# Fitting a nanobody to a Ferrimonas host attachment protein

How does a binder grip a surface where oily and charged groups lie side by side? On this host attachment protein from Ferrimonas, a helix carrying Phe71, Ser74, Glu77 and Thr78 adjoins strands that contribute Trp5 and Tyr30, with Glu87 in a nearby loop. Covering the nonpolar parts sheds water profitably, but covering a polar group is costly unless it gains a partner.

All the structures and outcomes here are computed, and none has been measured in the lab.

Target sequence: MPDTWVLVADSCHARFFTNEQASGPIVEQYALTNPSGRLHRGDIVSDRQGHNRKGDMGHEAKAQQEGISRFASSVCETLEQARNEGELGKLYVVAPPQFLGELRKHQSTPLQKHVAQELGKNLATSDVDTIRDALPNRL

Starting nanobody: QVQLVESGGGLVQAGGSLRLSCAASGSYLTIYRMGWYRQAPGKQRELVAAIRISGKIDYADSVKGRFTLSRDNAKNTVYLQMNSLKPEDTAVYYCNVDTREDYWGQGTQVTVSS

Backbone model:
């Protein structure tokens, strides 16, 4: 049977773990980073009327969101490759709720069928023991 | 858009060792498989060893137990430790990186003298 996978991600990081034995450890196998994943809070440029343009904040937020969307697409493509090669068993997804939503937008129907559980937590920079403790005892 | 830097080839006597390295660089790299193929004169290119995202490694039967592939994900680098080299291992060794397209290194010559 193919291994269980655990994806632990946020908009900046995605870490891919495998688990061979349901009650056993997880092992980090691969990672992706998105240097554009953090929302930029740069200075707001006032116009001549002395107000901050909502469009300026929207433009920066829209550009950031496009980077996050591309990152979520890359994460899902990594999982799709594992699925196409017959290596993907059950999938656990651990990510903040907003990024879970981004991931779901890019998941194919067959990939979604592998998702056993989603956890709405940001553990992307946590050590492996913290991640394992947040998961069910049996994967 | 992927750039590959290979190193480590050369001439060695039978029974000796060499270590090959291949580093991949580029924007937004997702590397699905990375490893080494080889081609001897008059023969077709053949897999030597490759590592998948899952961490699983495929070895050619002729090198199992003698060659070890390892990966440093932080540097997008694979290393091929070649021990107990035989004259039959003489070939040009090519780094291969699969990122949705195949990228190939320029190749490095490994020559094993008897």
């Amino acid at each position: 049977m193919p291994d269980t996978w655990v994806l632990v991600a946020d908009s900046c990081h995605a870490r891919f773990f495998t688990n061979e034995q349901a009650s056993g450890p997880i092992v980090e196998q691969y990672a992706l980073t998105n240097p554009s994943g953090r929302l930029h809070r740069g200075d707001i440029v006032s116009d001549r009327q002395g107000h901050n343009r909502k469009g300026d904040m929207g433009h920066e937020a829209k550009a950031q969101q496009e980077g996050i969307s591309r990152f979520a697409s890359s994460v899902c493509e990594t999982l799709e490759q594992a699925r196409n090669e017959g290596e993907l068993g059950k999938l656990y997804v651990v990510a903040p709720p907003q990024f879970l939503g981004e991931l779901r937008k890019h998941q194919s129907t067959p990939l979604q069928k592998h998702v056993a559980q989603e956890l709405g937590k940001n553990l992307a920079t946590s050590d492996v023991d913290t991640i394992r403790d947040a998961l069910p005892n049996r994967l | 858009q992927v750039q590959l830097v290979e190193s480590g080839g050369g001439l060695v006597q039978a029974g000796g060792s060499l270590r090959l390295s291949c580093a991949a660089s580029g924007s937004y790299l997702t590397i699905y498989r990375m490893g080494w193929y080889r081609q001897a004169p008059g023969k077709q290119r053949e897999l030597v060893a490759a590592i998948r995202i899952s961490g699983k490694i495929d070895y050619a039967d002729s090198v199992k137990g003698r060659f070890t592939l390892s990966r440093d994900n932080a540097k997008n680098t694979v290393y091929l430790q070649m021990n107990s080299l035989k004259p039959e291992d003489t070939a040009v060794y090519y780094c291969n990186v699969d990122t949705r397209e195949d990228y190939w290194g320029q190749g490095t010559q490994v020559t094993v003298s008897s």

Residues are numbered sequentially along each chain, without an antibody numbering scheme. In the starting model, the binder's CDR2 meets the target's Trp5, Tyr30 and Glu87, CDR1 touches the target's Tyr30 and Gln81, and CDR3 reaches its Glu77. Each step edits the incumbent, the best design so far, and is compared with it. Edits always name binder residues.

## Step 1: Arg33Ile

Arg33Ile is strongly disfavored by the calculation. The binder's Arg33, in CDR1, has no lasting contact with the target, yet with isoleucine there the complex cannot be placed reliably. The contacts do not explain this, though the arginine may support the loop or complement nearby acidic groups.

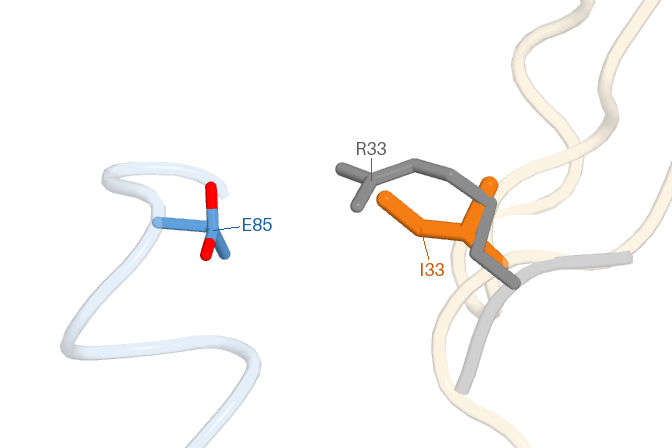
Arg33Ile near the target's Glu85, with the old side chain in gray, the new one in orange and target residues in blue. Each close-up shows one of several predicted models, with close polar atoms joined by dashes; the text follows the consensus of the predictions, so the two can differ.

## Step 2: Lys56Arg

Lys56Arg leaves predicted binding essentially unchanged. Both side chains at this CDR2 position are positive, and both only graze the target's Glu87. The incumbent stays.

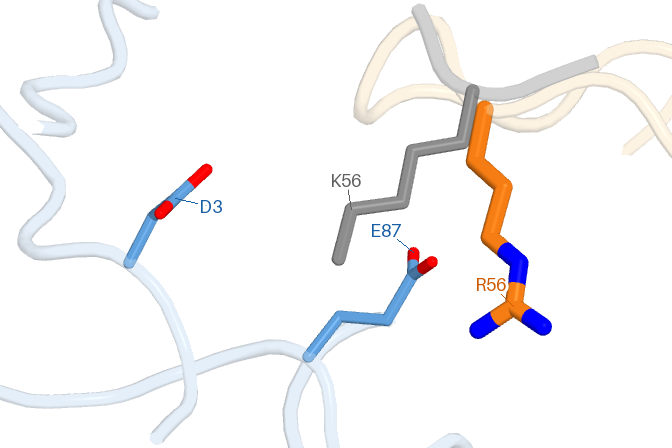
Lys56Arg with the target's Asp3 and Glu87.

## Step 3: Arg52Tyr

With Arg52Tyr, the nanobody is predicted to bind far more weakly. The binder's Arg52, in CDR2, forms a salt bridge with the target's Glu87, and the tyrosine variant has no dependable pose. A neutral ring is probably a poor substitute for a flexible cation beside that carboxylate.

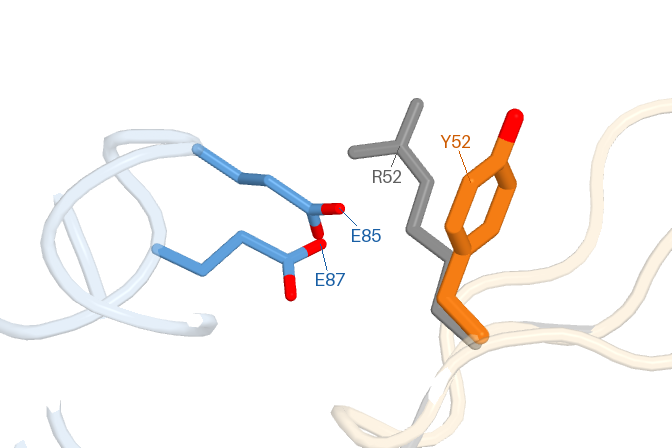
Arg52Tyr laid onto the earlier design's pose, with the target's Glu85 and Glu87.

## Step 4: Leu29Asp + Tyr32Gly

Leu29Asp + Tyr32Gly makes no appreciable predicted difference. In CDR1, Leu29 only brushes the target's Tyr30 and Leu32, whereas Asp29 makes a backbone hydrogen bond to its Ser74. Glycine gives up the packing of the binder's Tyr32 on the target's Gln81, while the binder's Ile31 gains packing on the target's Tyr30. Gains and losses may cancel, and neither edit is kept.

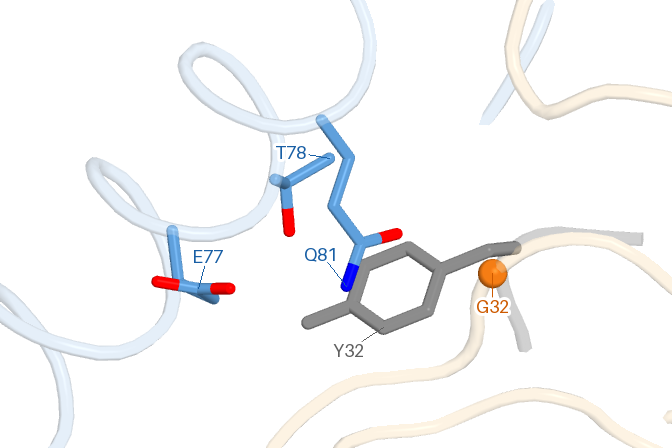
Tyr32Gly with the target's Glu77, Thr78 and Gln81.

## Step 5: Tyr28Phe + Arg52Lys

The predicted effect of Tyr28Phe + Arg52Lys is positive, and this pair becomes the incumbent. Lysine preserves the salt bridge to the target's Glu87. In CDR1, Tyr28 lightly touches the target's Ser36 and Arg70, and Phe28, lacking the hydroxyl, retains only the touch on Arg70. These small differences do not explain the gain, and neither edit can claim it alone.

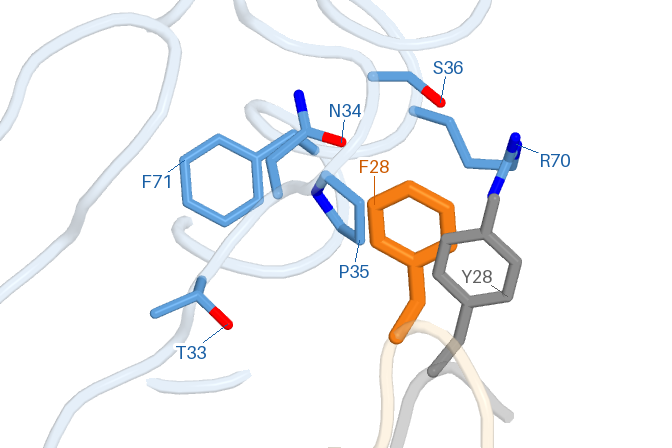
Tyr28Phe with target residues including Ser36, Arg70 and Phe71.

## Step 6: Phe28Ser + Lys52Asn

The calculation heavily disfavors Phe28Ser + Lys52Asn and finds no convincing arrangement of the complex. Serine removes the ring near the target's Arg70, while asparagine removes the charge paired with its Glu87. The charge loss echoes step 3, but either edit could contribute.

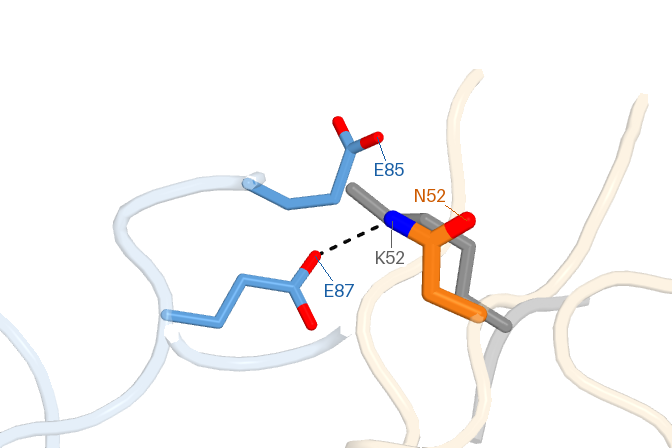
Lys52Asn with the target's Glu85 and Glu87.

## Step 7: Phe28Tyr + Thr99Ile

The Phe28Tyr + Thr99Ile variant is predicted to bind more weakly. The restored tyrosine trades a faint contact with the target's Arg70 for a hydrogen bond to its Ser36. Binder position 99, in CDR3, makes no stable contact with either side chain. The new hydrogen bond may not repay the cost of shedding water, or isoleucine may disturb CDR3.

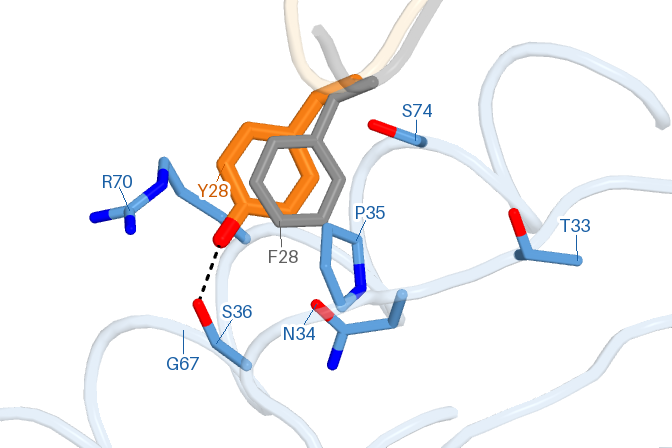
Phe28Tyr with target residues including Ser36, Gly67 and Arg70.

## Step 8: Arg100Tyr

Arg100Tyr has a large negative predicted effect. The binder's Arg100 ties CDR3 to the target's Glu77 through a salt bridge, and with tyrosine the pose becomes uncertain. Losing the charge is a likely cause, perhaps compounded by the rigid ring.

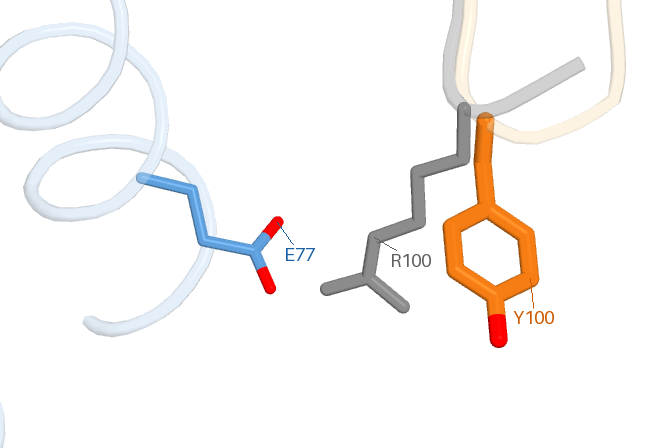
Arg100Tyr laid onto the earlier design's pose, with the target's Glu77.

## Step 9: Phe28Tyr + Ile53Ser

Phe28Tyr + Ile53Ser is predicted to bind much more weakly, with no reliable pose. The binder's Ile53, in CDR2, rests against the target's Trp5, Tyr30 and Thr78, a largely nonpolar patch that small, polar serine would cover poorly. Tyr28 was compatible with a pose in step 7, so suspicion falls on the serine, although it is not tested alone.

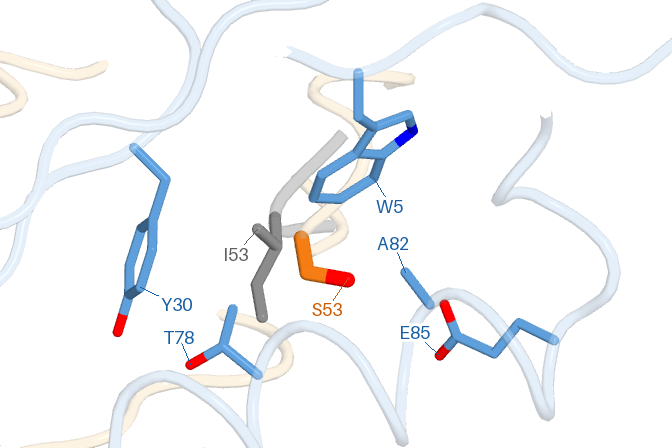
Ile53Ser with target residues including Trp5, Tyr30 and Thr78.

## Step 10: Arg100Val

Arg100Val is disfavored by the calculation. Valine hardly reaches the target's Glu77, and the salt bridge disappears. The binder's Leu29 gains a backbone hydrogen bond to the target's Tyr30, and its Ile31 packs on that same residue, but these apparently fail to compensate. Two differently shaped neutral replacements now point to the value of the charge.

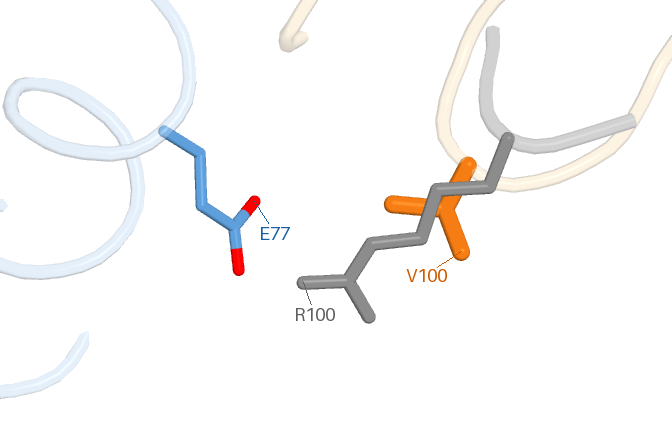
Arg100Val with the target's Glu77.

## Step 11: Ser54Tyr

For Ser54Tyr, the predicted effect is strongly negative. The binder's Ser54, in CDR2, nestles against the target's Trp5, hydrogen bonds to its Glu87 and makes a backbone hydrogen bond to its Gln29. The variant has no trustworthy pose. Tyrosine keeps a hydroxyl but holds it at the end of a ring that is probably too large here.

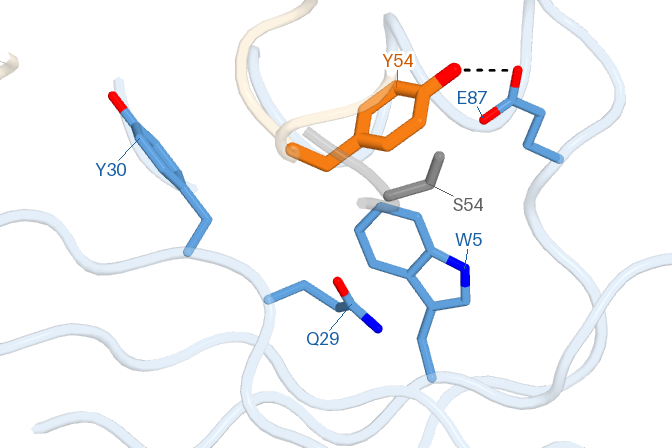
Ser54Tyr with the target's Trp5, Gln29, Tyr30 and Glu87.

## Step 12: Leu29Ile

With Leu29Ile, the nanobody is predicted to bind more tightly, and the edit is carried forward. Leucine only skims the target's Tyr30 and Leu32, while isoleucine packs against its Ser74. The two are isomers, so branching closer to the backbone plausibly gives CDR1 a better fit to the helix.

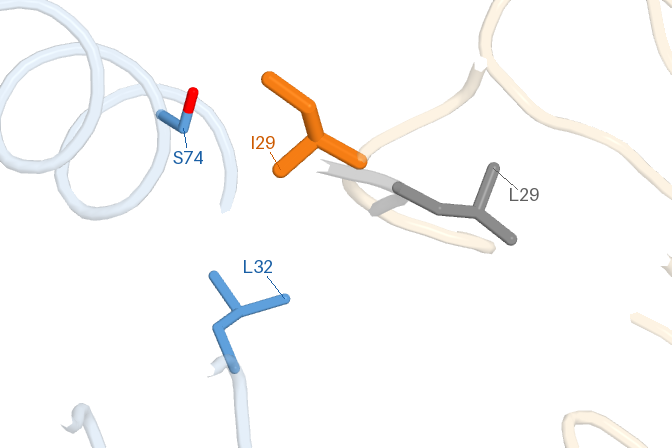
Leu29Ile with the target's Leu32 and Ser74.

## Step 13: Tyr32Gln + Gly55Ser

Tyr32Gln + Gly55Ser is sharply disfavored by the calculation. Glutamine still packs on the target's Gln81, as tyrosine did. In CDR2, Ser55 turns a glancing contact with the target's Gln29 into a hydrogen bond, and the binder's Lys56 gains a salt bridge to the target's Asp3.

However, the binder's Thr30 loses its packing on the target's Tyr30 and Thr78, along with its hydrogen bond to Thr78. The new polar contacts seem to come at the expense of seating CDR1, though which edit causes this is unresolved.

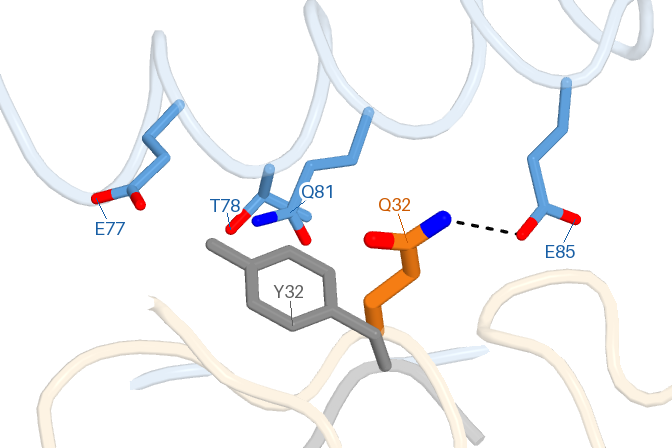
Tyr32Gln with the target's Glu77, Thr78, Gln81 and Glu85.

## Step 14: Thr30Val

Thr30Val is predicted to bind far more tightly and becomes the incumbent. Swapping a hydroxyl for a methyl group sacrifices the hydrogen bond to the target's Thr78. Where threonine packed on the target's Tyr30 and Thr78, valine lies along its helix at Ser74, Glu77 and Thr78.

The neighbors shift too: the binder's Phe28 now packs on the target's Gly67, Arg70 and Phe71, while its Ile29 leaves the target's Ser74. A nonpolar side chain of the same size appears to let the loop settle more fully onto the helix.

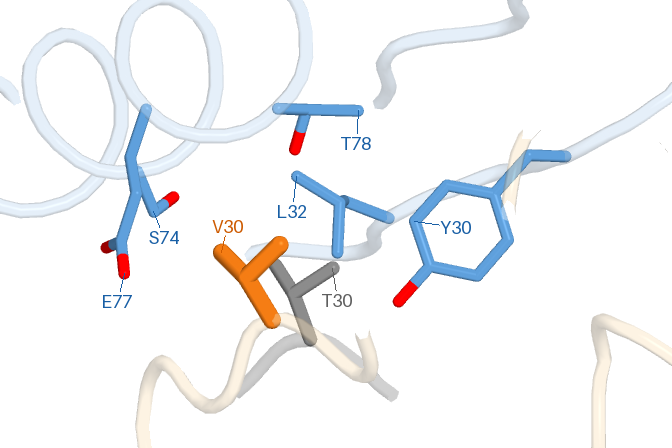
Thr30Val with target residues including Ser74, Glu77 and Thr78.

## Step 15: Ile31Ser

Predicted binding is much weaker with Ile31Ser. The backbone hydrogen bond from this CDR1 position to the target's Tyr30 survives. Elsewhere, the binder's Phe28 loses contact with the target's Gly67, and framework Asn73 loses its hydrogen bond to the backbone of the target's Gln29. The isoleucine may therefore help position its neighbors.

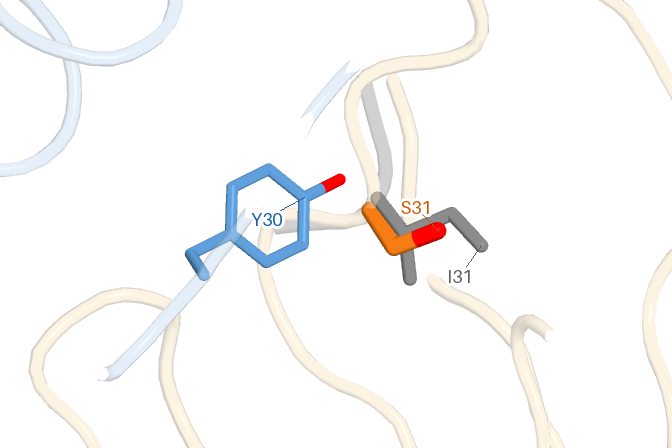
Ile31Ser with the target's Tyr30.

## Step 16: Ile29Thr + Arg100Ile

The predicted effect of Ile29Thr + Arg100Ile is large and negative. Thr29, like the isoleucine it replaces, touches the target only lightly, and Ile100 gives up the salt bridge to the target's Glu77. The binder's Lys52 gains packing on the target's Glu87, but Phe28 pulls away from the target's Gly67 and Arg70, and Val30 from its Glu77. The lost charge fits steps 8 and 10, though threonine may share responsibility.

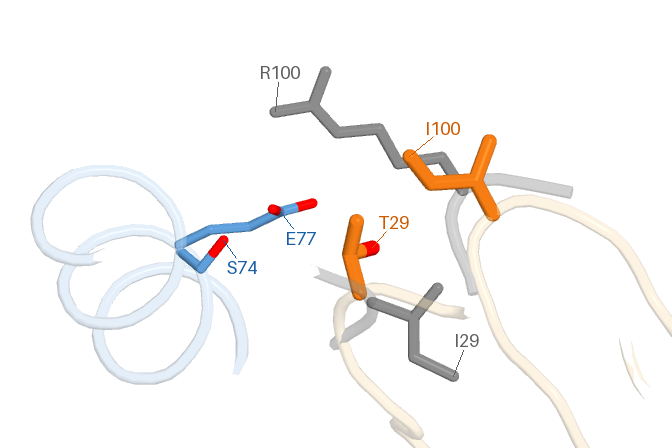
Ile29Thr + Arg100Ile with the target's Ser74 and Glu77.

## Step 17: Val30Trp + Ser54Asn

Val30Trp + Ser54Asn is strongly disfavored by the calculation, which yields no credible pose. Tryptophan puts a bulky double ring where valine fits against the target's helix. Asparagine enlarges the side chain that sits on the target's Trp5 and hydrogen bonds to its Glu87. Crowding at either position could be responsible.

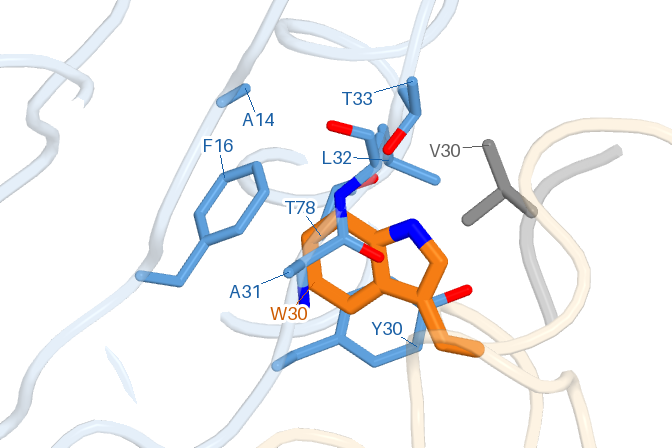
Val30Trp laid onto the earlier design's pose, with target residues including Tyr30, Leu32 and Thr78.

## Step 18: Lys56Arg

Lys56Arg, tried on the current incumbent, is neutral in the calculation. This time arginine forms a salt bridge with the target's Glu87, which lysine only grazes. That carboxylate already pairs with the binder's Lys52, so another partner may add little. The edit is not kept.

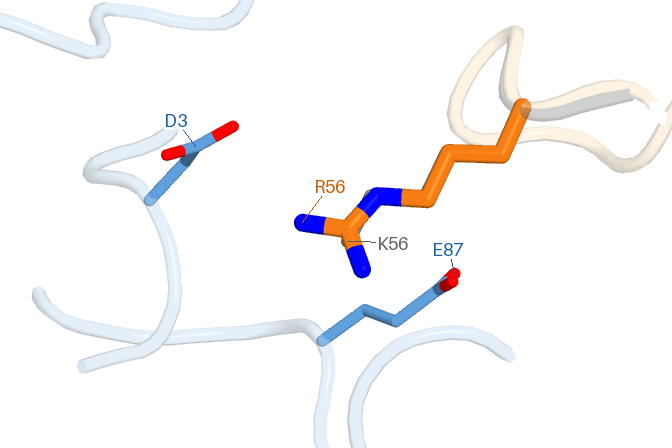
Lys56Arg with the target's Asp3 and Glu87.

## What this target wants from a binder

The best design carries Tyr28Phe + Leu29Ile + Thr30Val + Arg52Lys. It is predicted to bind far more tightly than the starting nanobody, and its interface is modelled with confidence.

Final nanobody: QVQLVESGGGLVQAGGSLRLSCAASGSFIVIYRMGWYRQAPGKQRELVAAIKISGKIDYADSVKGRFTLSRDNAKNTVYLQMNSLKPEDTAVYYCNVDTREDYWGQGTQVTVSS

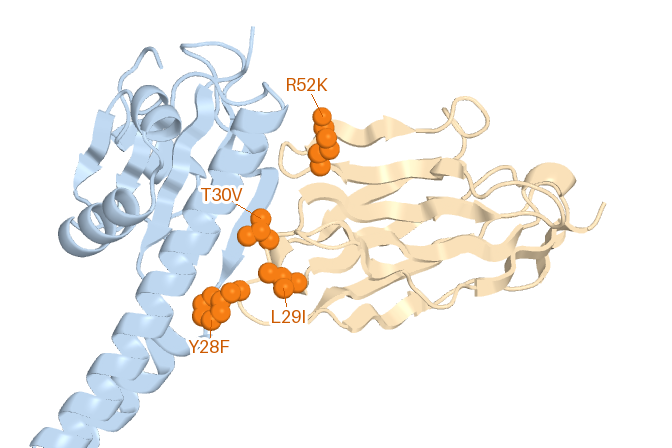
The final complex, with the target in pale blue, the binder in pale orange and side chains that differ from the start as orange spheres.

The predictions favor a nonpolar CDR1 along the target's helix. The binder's Phe28 covers the target's Gly67, Arg70 and Phe71, and compact Val30 covers its Ser74, Glu77 and Thr78. Isoleucine is favored at binder positions 29 and 31, perhaps for shaping the loop. The binder's Tyr32 packs on the target's Glu77 and Gln81 and hydrogen bonds to Glu77, although step 4 leaves its necessity uncertain.

In CDR2, the predictions favor hydrophobic Ile53 against the target's Trp5, Tyr30, Thr78 and Gln81, with small Ser54 beside it, bonding to the target's Glu87. The binder's framework residues Arg71 and Asn73 hydrogen bond to the backbone of the target's Gln29.

Positive charge is favored at binder position 52, where lysine pairs with the target's Glu85 and Glu87, and at position 100, where arginine pairs with its Glu77. The binder's Arg33 is also worth keeping, despite its lack of lasting contacts.

The calculations argue against neutralizing those charges, putting bulk at position 54, or shrinking Ile31 to serine. Combined edits also suggest avoiding bulk at position 30 and serine at position 53. An extra hydrogen bond or salt bridge is no guarantee of a predicted gain: the largest improvement comes from giving up a hydrogen bond while packing more fully against the helix.